Target, a DUF5615 domain-containing protein from Sphingomonas: MKLLADQNVHRRVVLRLRDAGYDVEFILETMPGRLDEQILARPDIGELVFITGDKGFGRWIFDLGLPRPLSILYSRLPQPDWADTADRLLRILEEGVAPGQMITITKDGERTKPFPLGASNG

Starting nanobody (VHH): EVQLQESGGGLVQAGGSLRLSCAASGSLSNAYLMGWYRQAPGKQREVVAVIDSDGNTYYVDSVKGRFTISRDNAKNTVYLQMNSLKPEDTAVYYCNVFLAGEPVTREWGKGTLVTVSS

Backbone model:
Amino acid sequence: MKLLADQNVHRRVVLRLRDAGYDVEFILETMPGRLDEQILARPDIGELVFITGDKGFGRWIFDLGLPRPLSILYSRLPQPDWADTADRLLRILEEGVAPGQMITITKDGERTKPFPLGASNG
Amino acid sequence: EVQLQESGGGLVQAGGSLRLSCAASGSLSNAYLMGWYRQAPGKQREVVAVIDSDGNTYYVDSVKGRFTISRDNAKNTVYLQMNSLKPEDTAVYYCNVFLAGEPVTREWGKGTLVTVSS
């Protein structure tokens, strides 16, 4: 399972996930400044679990359809709370992330919403 | 709410220099990435240079060594110094900021035209 972290994800979150043994690509390192549509246009996007603080990626998938990451972890936690964010992400990843899901992380817990019909099976 | 205004564009000969400025009308304390983008006729908008909240700078390969991004926090302004300009740098240049928040927001300027004559 390969993770792709958006450039709004705190660098220390990325480092914490890597220290735990996850394969994490950080957009600020490999695609700095790229726009949402450029990120989603990656040929390998469907193989990646995407981590972002940007609600706009949900709109791309639920309102507009394709292209899609394997799943999305959407954090609504404040960016300065990177340690809490890292802890929540590590727990979610240890439990496993099913394909075709958007998992929203808030202070109160997590919500899971499947992608629209045809997401993973087109 | 932040409004962005670019200035400093114009016509310049190949090999020349221009300095673009982007002034923000509001607080950039929530900005986690700021930068310059450009769009040539018939092409998609592409990133040119970005600067993060720690002052680290990132450039597309085609401008490395020629362009320098910087910021002045006291003036809420981001600059792009463009040296050794080439005709392929001709584009409308846009300033952009990525603001942390719930939701994350992106603010764009209206753009400034840079034309590099051969």
């Amino acid at each position: 399972m390969k993770l792709l972290a958006d450039q709004n994800v705190h660098r220390r979150v990325v480092l914490r996930l890597r220290d735990a043994g996850y394969d994490v690509e950080f957009i600020l390192e490999t695609m700095p400044g790229r726009l949402d549509e450029q990120i989603l246009a990656r040929p390998d996007i469907g193989e990646l679990v995407f981590i972002t603080g940007d609600k706009g990626f949900g709109r791309w998938i639920f309102d507009l359809g394709l292209p899609r990451p394997l799943s999305i972890l959407y954090s609504r936690l404040p960016q300065p709370d990177w340690a809490d964010t890292a802890d929540r992400l590590l727990r979610i990843l240890e439990e496993g992330v099913a394909p075709g899901q958007m998992i929203t992380i808030t202070k109160d817990g997590e919500r899971t919403k499947p992608f629209p019909l045809g997401a993973s099976n087109g | 709410e932040v409004q962005l205004q670019e200035s400093g564009g114009g016509l310049v000969q190949a090999g020349g220099s221009l300095r673009l400025s982007c002034a923000a009308s509001g607080s950039l304390s929530n900005a986690y990435l700021m930068g310059w983008y450009r769009q040539a006729p018939g092409k998609q908008r592409e990133v040119v240079a970005v600067i993060d909240s720690d002052g680290n700078t990132y450039y597309v390969d085609s401008v490395k060594g020629r362009f320098t991004i910087s910021r002045d926090n006291a003036k809420n302004t981001v600059y792009l110094q463009m040296n050794s300009l080439k005709p392929e740098d001709t584009a409308v240049y846009y300033c952009n900021v990525f603001l942390a928040g719930e939701p994350v927001t992106r603010e764009w300027g209206k753009g400034t035209l840079v034309t590099v004559s051969s």

The site combined target loops around Gln7, Pro32, Asp54 and Arg76 with helical residues such as Arg11, Leu28 and Asp36. The binder's CDR1 lay against Gln7, Asn8 and Leu28, its CDR2 against Arg11, Leu28 and Pro32, and its CDR3 against Asp36, Asp54 and Arg76. Its framework covered target Gly33 and Leu35.

Numbering is sequential along each chain, with no antibody scheme. All structures and binding outcomes here were computed, not measured. Each variant was compared with its parent, the best design at that point.

## Variant 1: Y32K/R106S

With Y32K/R106S, predicted binding suffered. In the parent, CDR1 Tyr32 rested against target Gln7 and Asn8, while CDR3 Arg106 formed a salt bridge with target Asp36. The variant had no reliable pose, and losing either the ring or the charge pair could have been responsible.

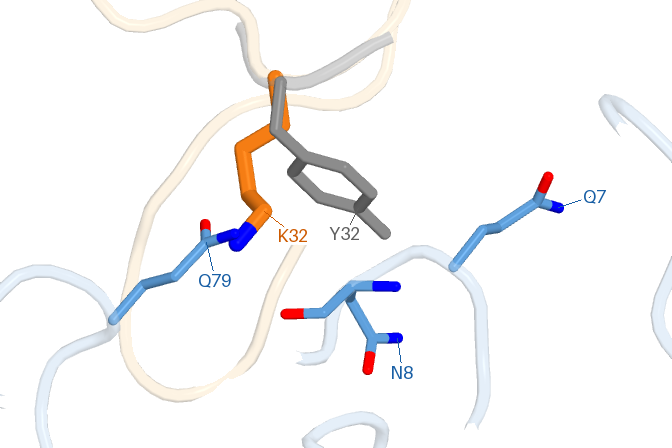
Y32K laid onto the parent's pose near target Gln7, Asn8 and Gln79, with the old side chain gray, the new one orange and target residues blue. Here and below, any dashes link polar atoms that lie close in one sampled model; a bond that most other predictions lack is treated as absent in the text.

## Variant 2: N56D/Y58K

The binder was changed by N56D/Y58K, and modelled binding weakened. In CDR2, Asn56 had only grazed target Arg11, whereas Tyr58 hydrogen-bonded to it and lay against Leu28 and Pro32. Lysine probably suited that nonpolar patch poorly, but the changes came together and gave no dependable pose.

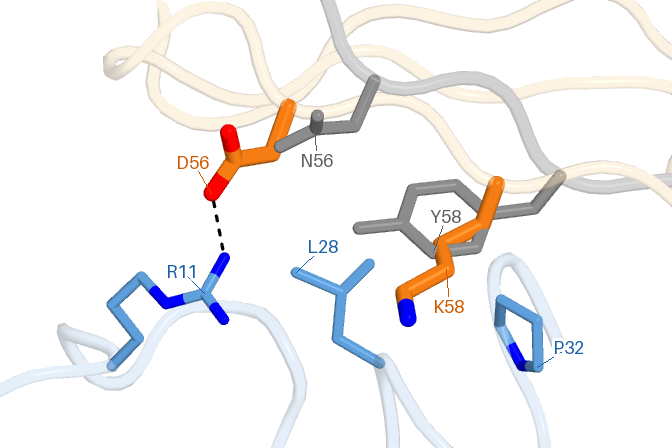
N56D/Y58K near target Arg11, Leu28 and Pro32.

## Variant 3: Y32Q/R106N

Carrying Y32Q/R106N, the binder was predicted to bind less readily. Neutral amides replaced both the ring beside target Gln7 and Asn8 and the charge facing Asp36. The complex was uncertain, and the two losses again could not be separated.

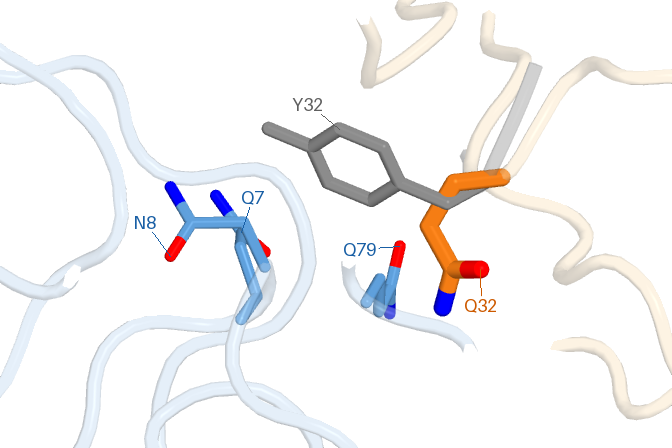
Y32Q laid onto the parent's pose near target Gln7, Asn8 and Gln79.

## Variant 4: Y58L

The Y58L variant was expected to bind more weakly than the parent. Leucine remained hydrophobic but offered neither a hydroxyl for target Arg11 nor a flat ring for Leu28 and Pro32. Although no clear pose emerged, this single change suggested that hydrophobicity alone was insufficient here.

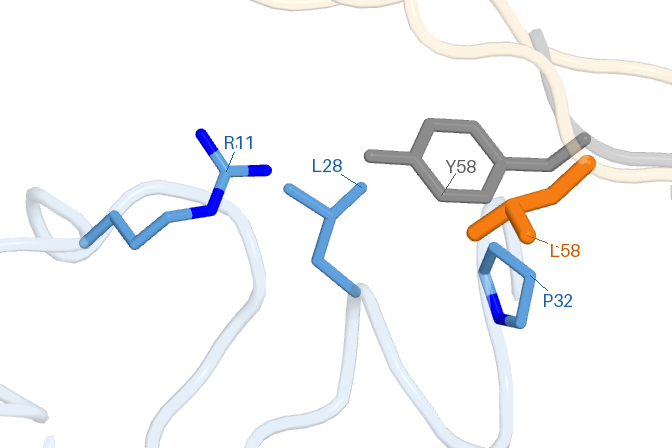
Y58L near target Arg11, Leu28 and Pro32.

## Variant 5: L33R

With L33R, predicted binding fell. CDR1 Leu33 had sat against target Gln7 and Leu28, where a long, charged arginine may have been hard to accommodate. The variant could not be placed reliably, and the starting design remained the parent.

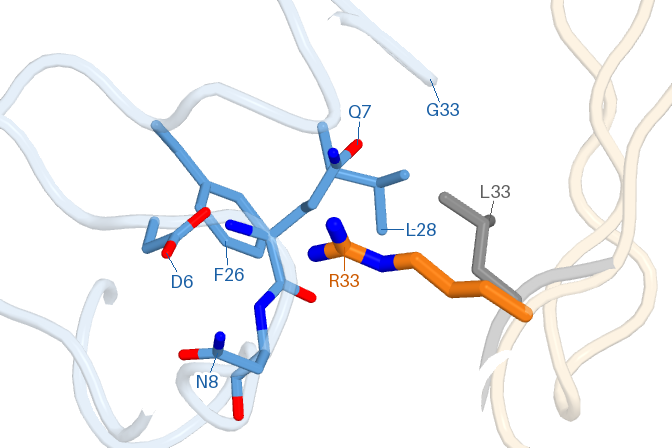
L33R laid onto the parent's pose near target Asp6, Gln7, Asn8, Phe26, Leu28 and Gly33.

## Variant 6: Y32I/V104L

Changing the binder by Y32I/V104L brought a large gain in modelled binding. Ile32 met target Gln79 in place of Gln7 and Asn8. In CDR3, Val104 had touched target Asp54, while the longer Leu104 reached Asn8 and Gly53. Binder Glu102 also gained contact with target Pro78, and binder Leu33 lost target Leu28.

The loops may have fitted the surface better, though neither change could be credited alone. Both were carried forward.

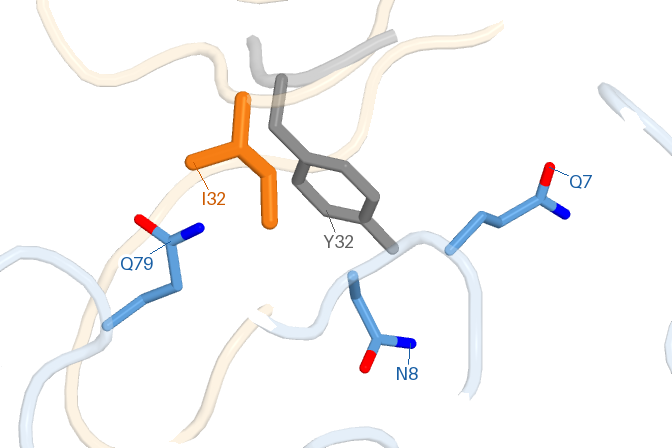
Y32I near target Gln7, Asn8 and Gln79.

## Variant 7: P103F/L104K

Carrying P103F/L104K, the binder was predicted to bind about as before. CDR3 position 103 only brushed target Lys55 with either side chain. Lys104 gave up target Asn8, kept Gly53 and hydrogen-bonded to the backbone of Ser75 and Leu77. Binder Phe98 settled against Asn8, while binder Glu102 lost Pro78. Gains and losses may have cancelled, and the parent was kept.

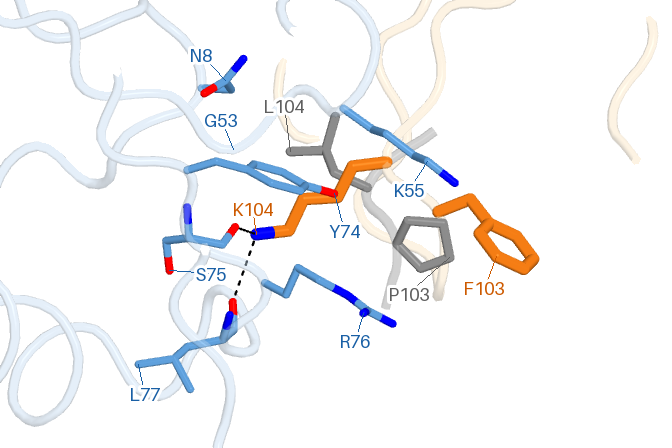
P103F/L104K near target Asn8, Gly53, Lys55 and Tyr74 through Leu77.

## Variant 8: I32L/L33Y

The I32L/L33Y variant was expected to bind far more weakly. The parent's Ile32 touched target Gln79, and its Leu33 touched Gln7. Tyrosine was the bigger chemical departure and might have crowded the interface, but a paired change without a trustworthy pose could not establish that.

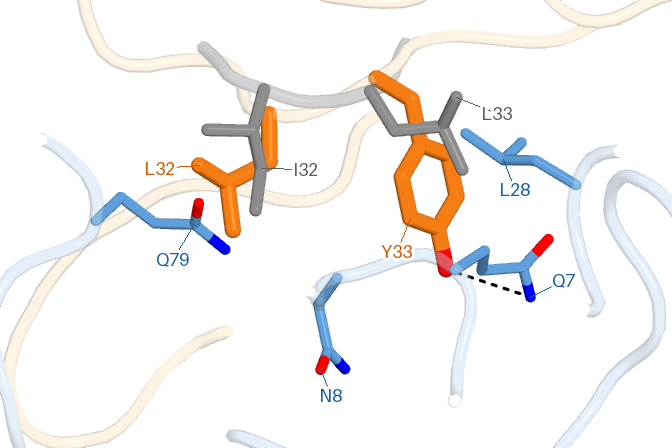
I32L/L33Y near target Gln7, Asn8, Leu28 and Gln79.

## Variant 9: N56D/Y58I

With N56D/Y58I, predicted binding suffered badly. Binder Asn56 had scarcely reached target Arg11, while Tyr58 covered target Leu28 and Pro32. Any attraction between the new aspartate and Arg11 apparently failed to offset losing the ring, although the pose was too uncertain to check.

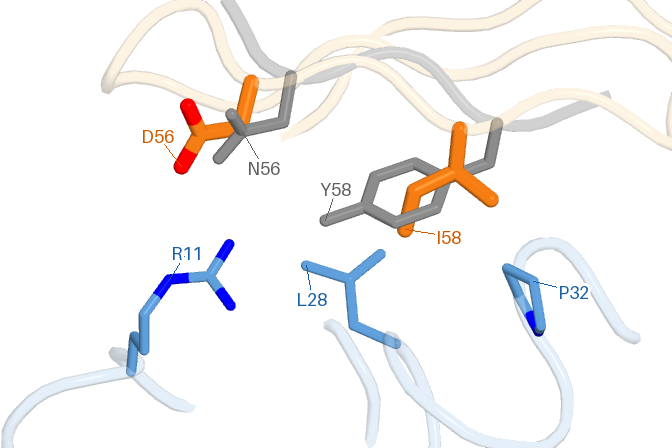
N56D/Y58I near target Arg11, Leu28 and Pro32.

## Variant 10: V50T

The change V50T sharply impaired modelled binding. CDR2 Val50 had pressed against target Pro32, and the variant had no convincing pose. Threonine is nearly the same shape but swaps a methyl for a hydroxyl, which suggested that this contact needed to stay nonpolar.

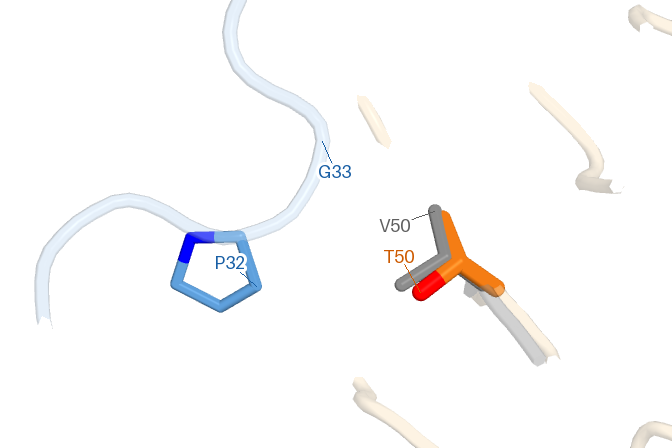
V50T laid onto the parent's pose near target Pro32 and Gly33.

## Variant 11: F98L/R106G

Carrying F98L/R106G, the binder was predicted to bind much less readily. CDR3 Phe98 had only skimmed target Asn8 and Asp54, whereas Arg106 paired with target Asp36. Glycine removed that charge and may have loosened the loop, but the placement was unreliable and F98L could also have contributed.

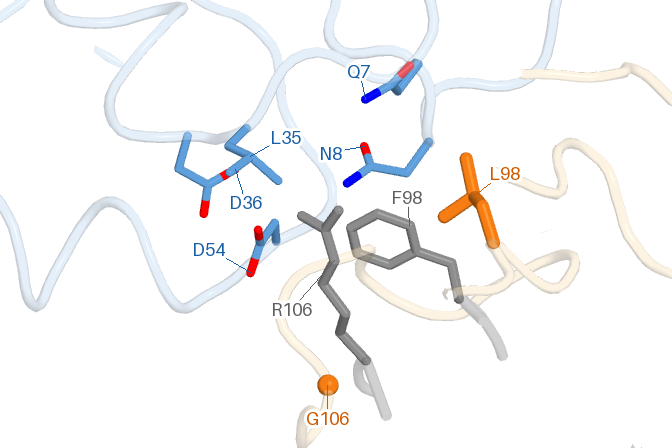
F98L/R106G near target Gln7, Asn8, Leu35, Asp36 and Asp54.

## Variant 12: L33D

The L33D variant was expected to bind far more weakly than the parent. A short, charged side chain replaced the leucine against target Gln7, and no dependable complex resulted. Lost packing and the cost of stripping water from a carboxylate were both plausible causes.

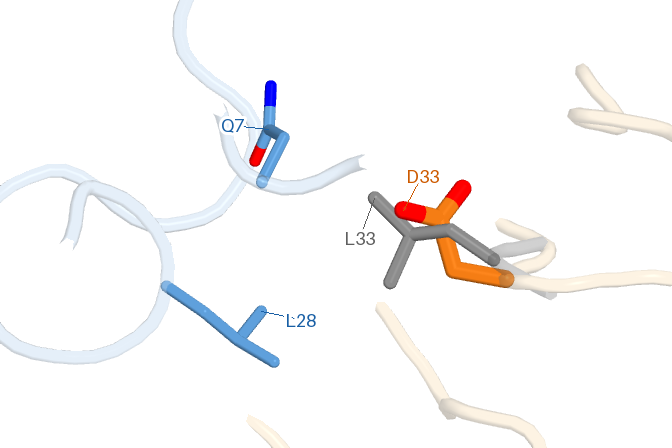
L33D laid onto the parent's pose near target Gln7 and Leu28.

## Variant 13: I32F

With I32F, predicted binding declined. Phenylalanine kept isoleucine's contact with target Gln79 and added Asn8, so the contacts did not explain the loss. A rigid ring may simply have fitted this part of CDR1 less comfortably.

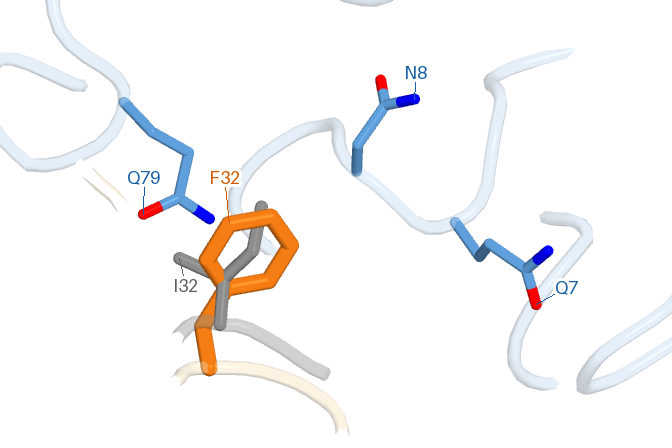
I32F near target Gln7, Asn8 and Gln79.

## Variant 14: F98E

The binder was changed by F98E, and modelled binding improved. Where Phe98 had made only glancing contact with target Asn8 and Asp54, Glu98 packed against Asn8. This polar patch may have preferred a polar partner, even though the new negative charge sat close to Asp54. F98E joined the parent.

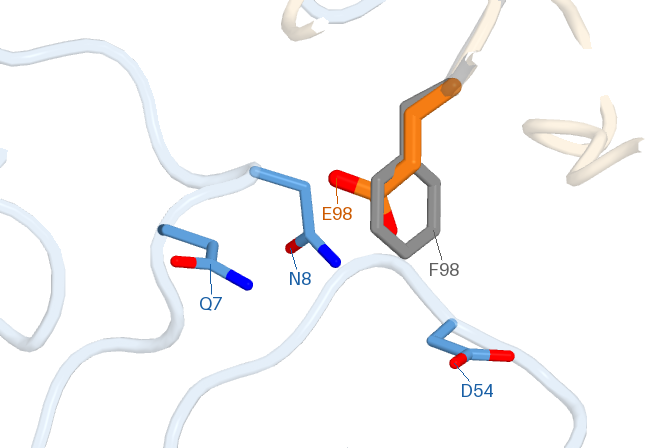
F98E near target Gln7, Asn8 and Asp54.

## Variant 15: E98Q

Carrying E98Q, the binder was predicted to bind more readily. Gln98 only lightly touched target Gln7 and Asn8, but it stayed polar without putting a like charge beside Asp54. Relief of that repulsion was a likely explanation, and binder Val50 also regained contact with target Pro32. Gln98 was carried forward.

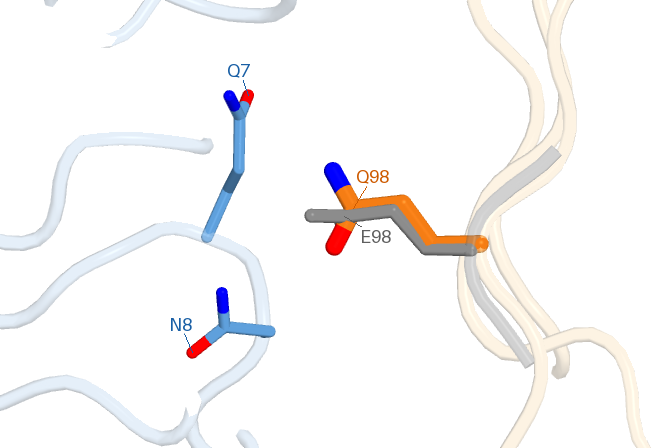
E98Q near target Gln7 and Asn8.

## Variant 16: Y58I

The Y58I variant was expected to bind far more weakly. Ile58 still touched target Leu28 but lost Pro32 and the hydrogen bond to Arg11. Binder Val50 lost Pro32 too, suggesting that the tyrosine helped seat CDR2 as a whole. A new hydrogen bond from binder Gln98 to target Asn8 did not compensate.

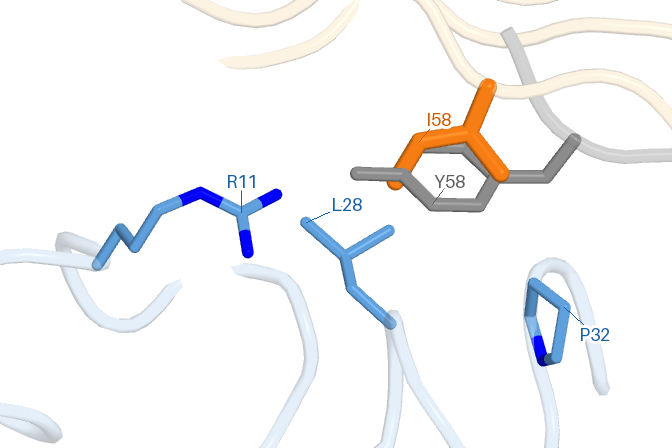
Y58I near target Arg11, Leu28 and Pro32.

## Variant 17: L33S

With L33S, predicted binding dropped steeply. Small, polar serine probably could not reproduce leucine's fit against target Gln7. As with the other replacements at this position, the binder's placement became uncertain.

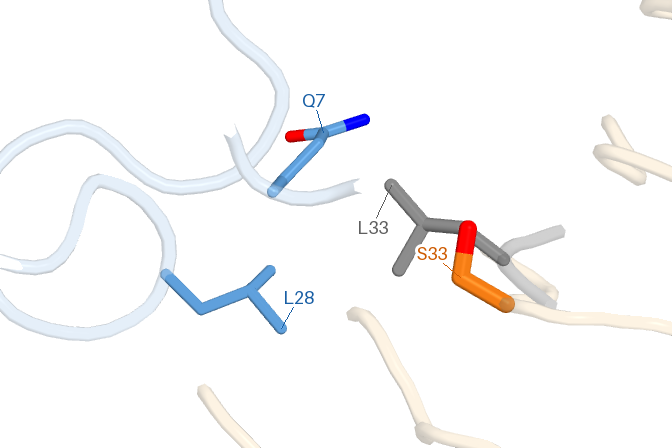
L33S near target Gln7 and Leu28.

## Variant 18: I32L/E102D

Changing the binder by I32L/E102D enhanced modelled binding. Leu32 kept target Gln79 and added Asn8. In CDR3, Glu102 had rested against target Pro78, whereas the shorter Asp102 packed against Arg76 and formed a salt bridge with it. The backbone of binder Gly101 also gained a hydrogen bond to Gln79. Either change could have driven the gain, and both were kept.

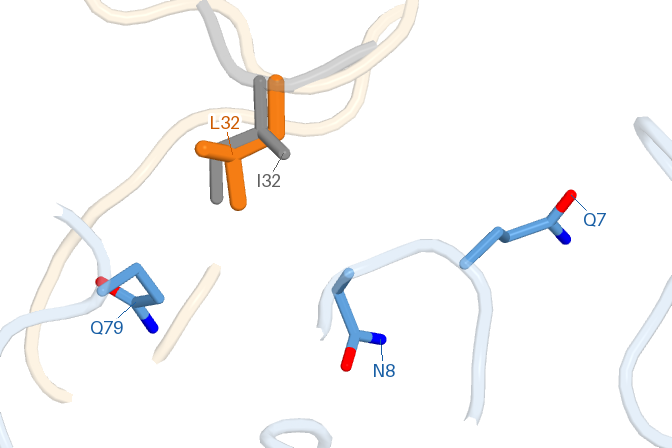
I32L near target Gln7, Asn8 and Gln79.

## Variant 19: Y58M

Carrying Y58M, the binder was predicted to bind less readily. Flexible methionine preserved the contacts with target Leu28 and Pro32 but lost the hydrogen bond to Arg11. That suggested a role for tyrosine's hydroxyl or ring shape beyond simply covering the patch, and Tyr58 stayed.

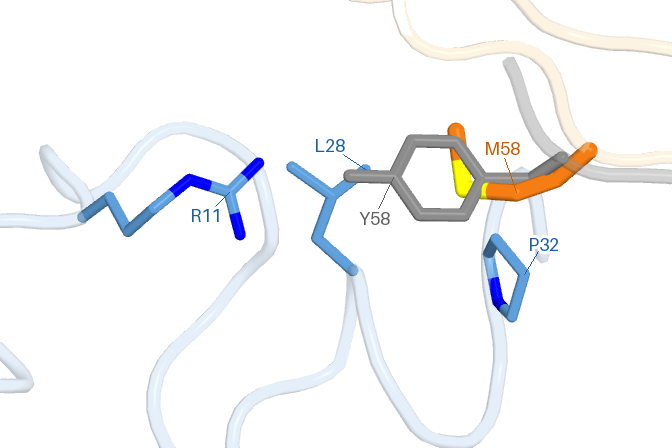
Y58M near target Arg11, Leu28 and Pro32.

## The resulting design

Variant 18 was the best overall, with far better predicted binding than the start and a confidently modelled interface. Its net changes were Y32L/F98Q/E102D/V104L.

Final sequence: EVQLQESGGGLVQAGGSLRLSCAASGSLSNALLMGWYRQAPGKQREVVAVIDSDGNTYYVDSVKGRFTISRDNAKNTVYLQMNSLKPEDTAVYYCNVQLAGDPLTREWGKGTLVTVSS

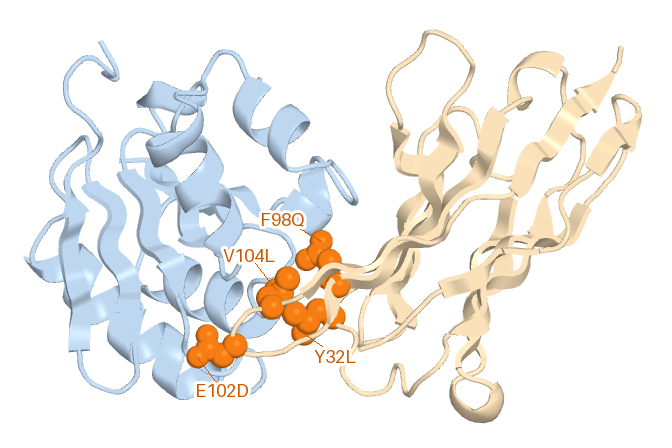
The final complex, with the target pale blue, the binder pale orange and side chains that differ from the start as orange spheres.

## What this target wants

The predictions favored keeping binder Tyr58 against target Arg11, Leu28 and Pro32, nonpolar Val50 against Pro32, and Leu33 against Gln7. Single changes supported all three. At binder position 98, near target Asn8 and Asp54, they favored neutral, polar glutamine over glutamate, and glutamate over phenylalanine.

They also favored an aliphatic side chain at binder position 32 near target Gln79, Leu104 against Asn8, Asp102 paired with Arg76, and Arg106, which ended up paired with both Asp36 and Asp54. That evidence came mostly from paired changes, and lysine at 104 was tolerated alongside P103F. Binder Asp52 formed a salt bridge with target Arg11, and framework Tyr37, Val47 and Trp108 covered target Gly33 through Leu35, but none of these was varied.

On the binder, the predictions argued against charged or small polar residues at 33, threonine at 50, a nonaromatic replacement for Tyr58, phenylalanine at 32 and, less certainly, losing the positive charge at 106.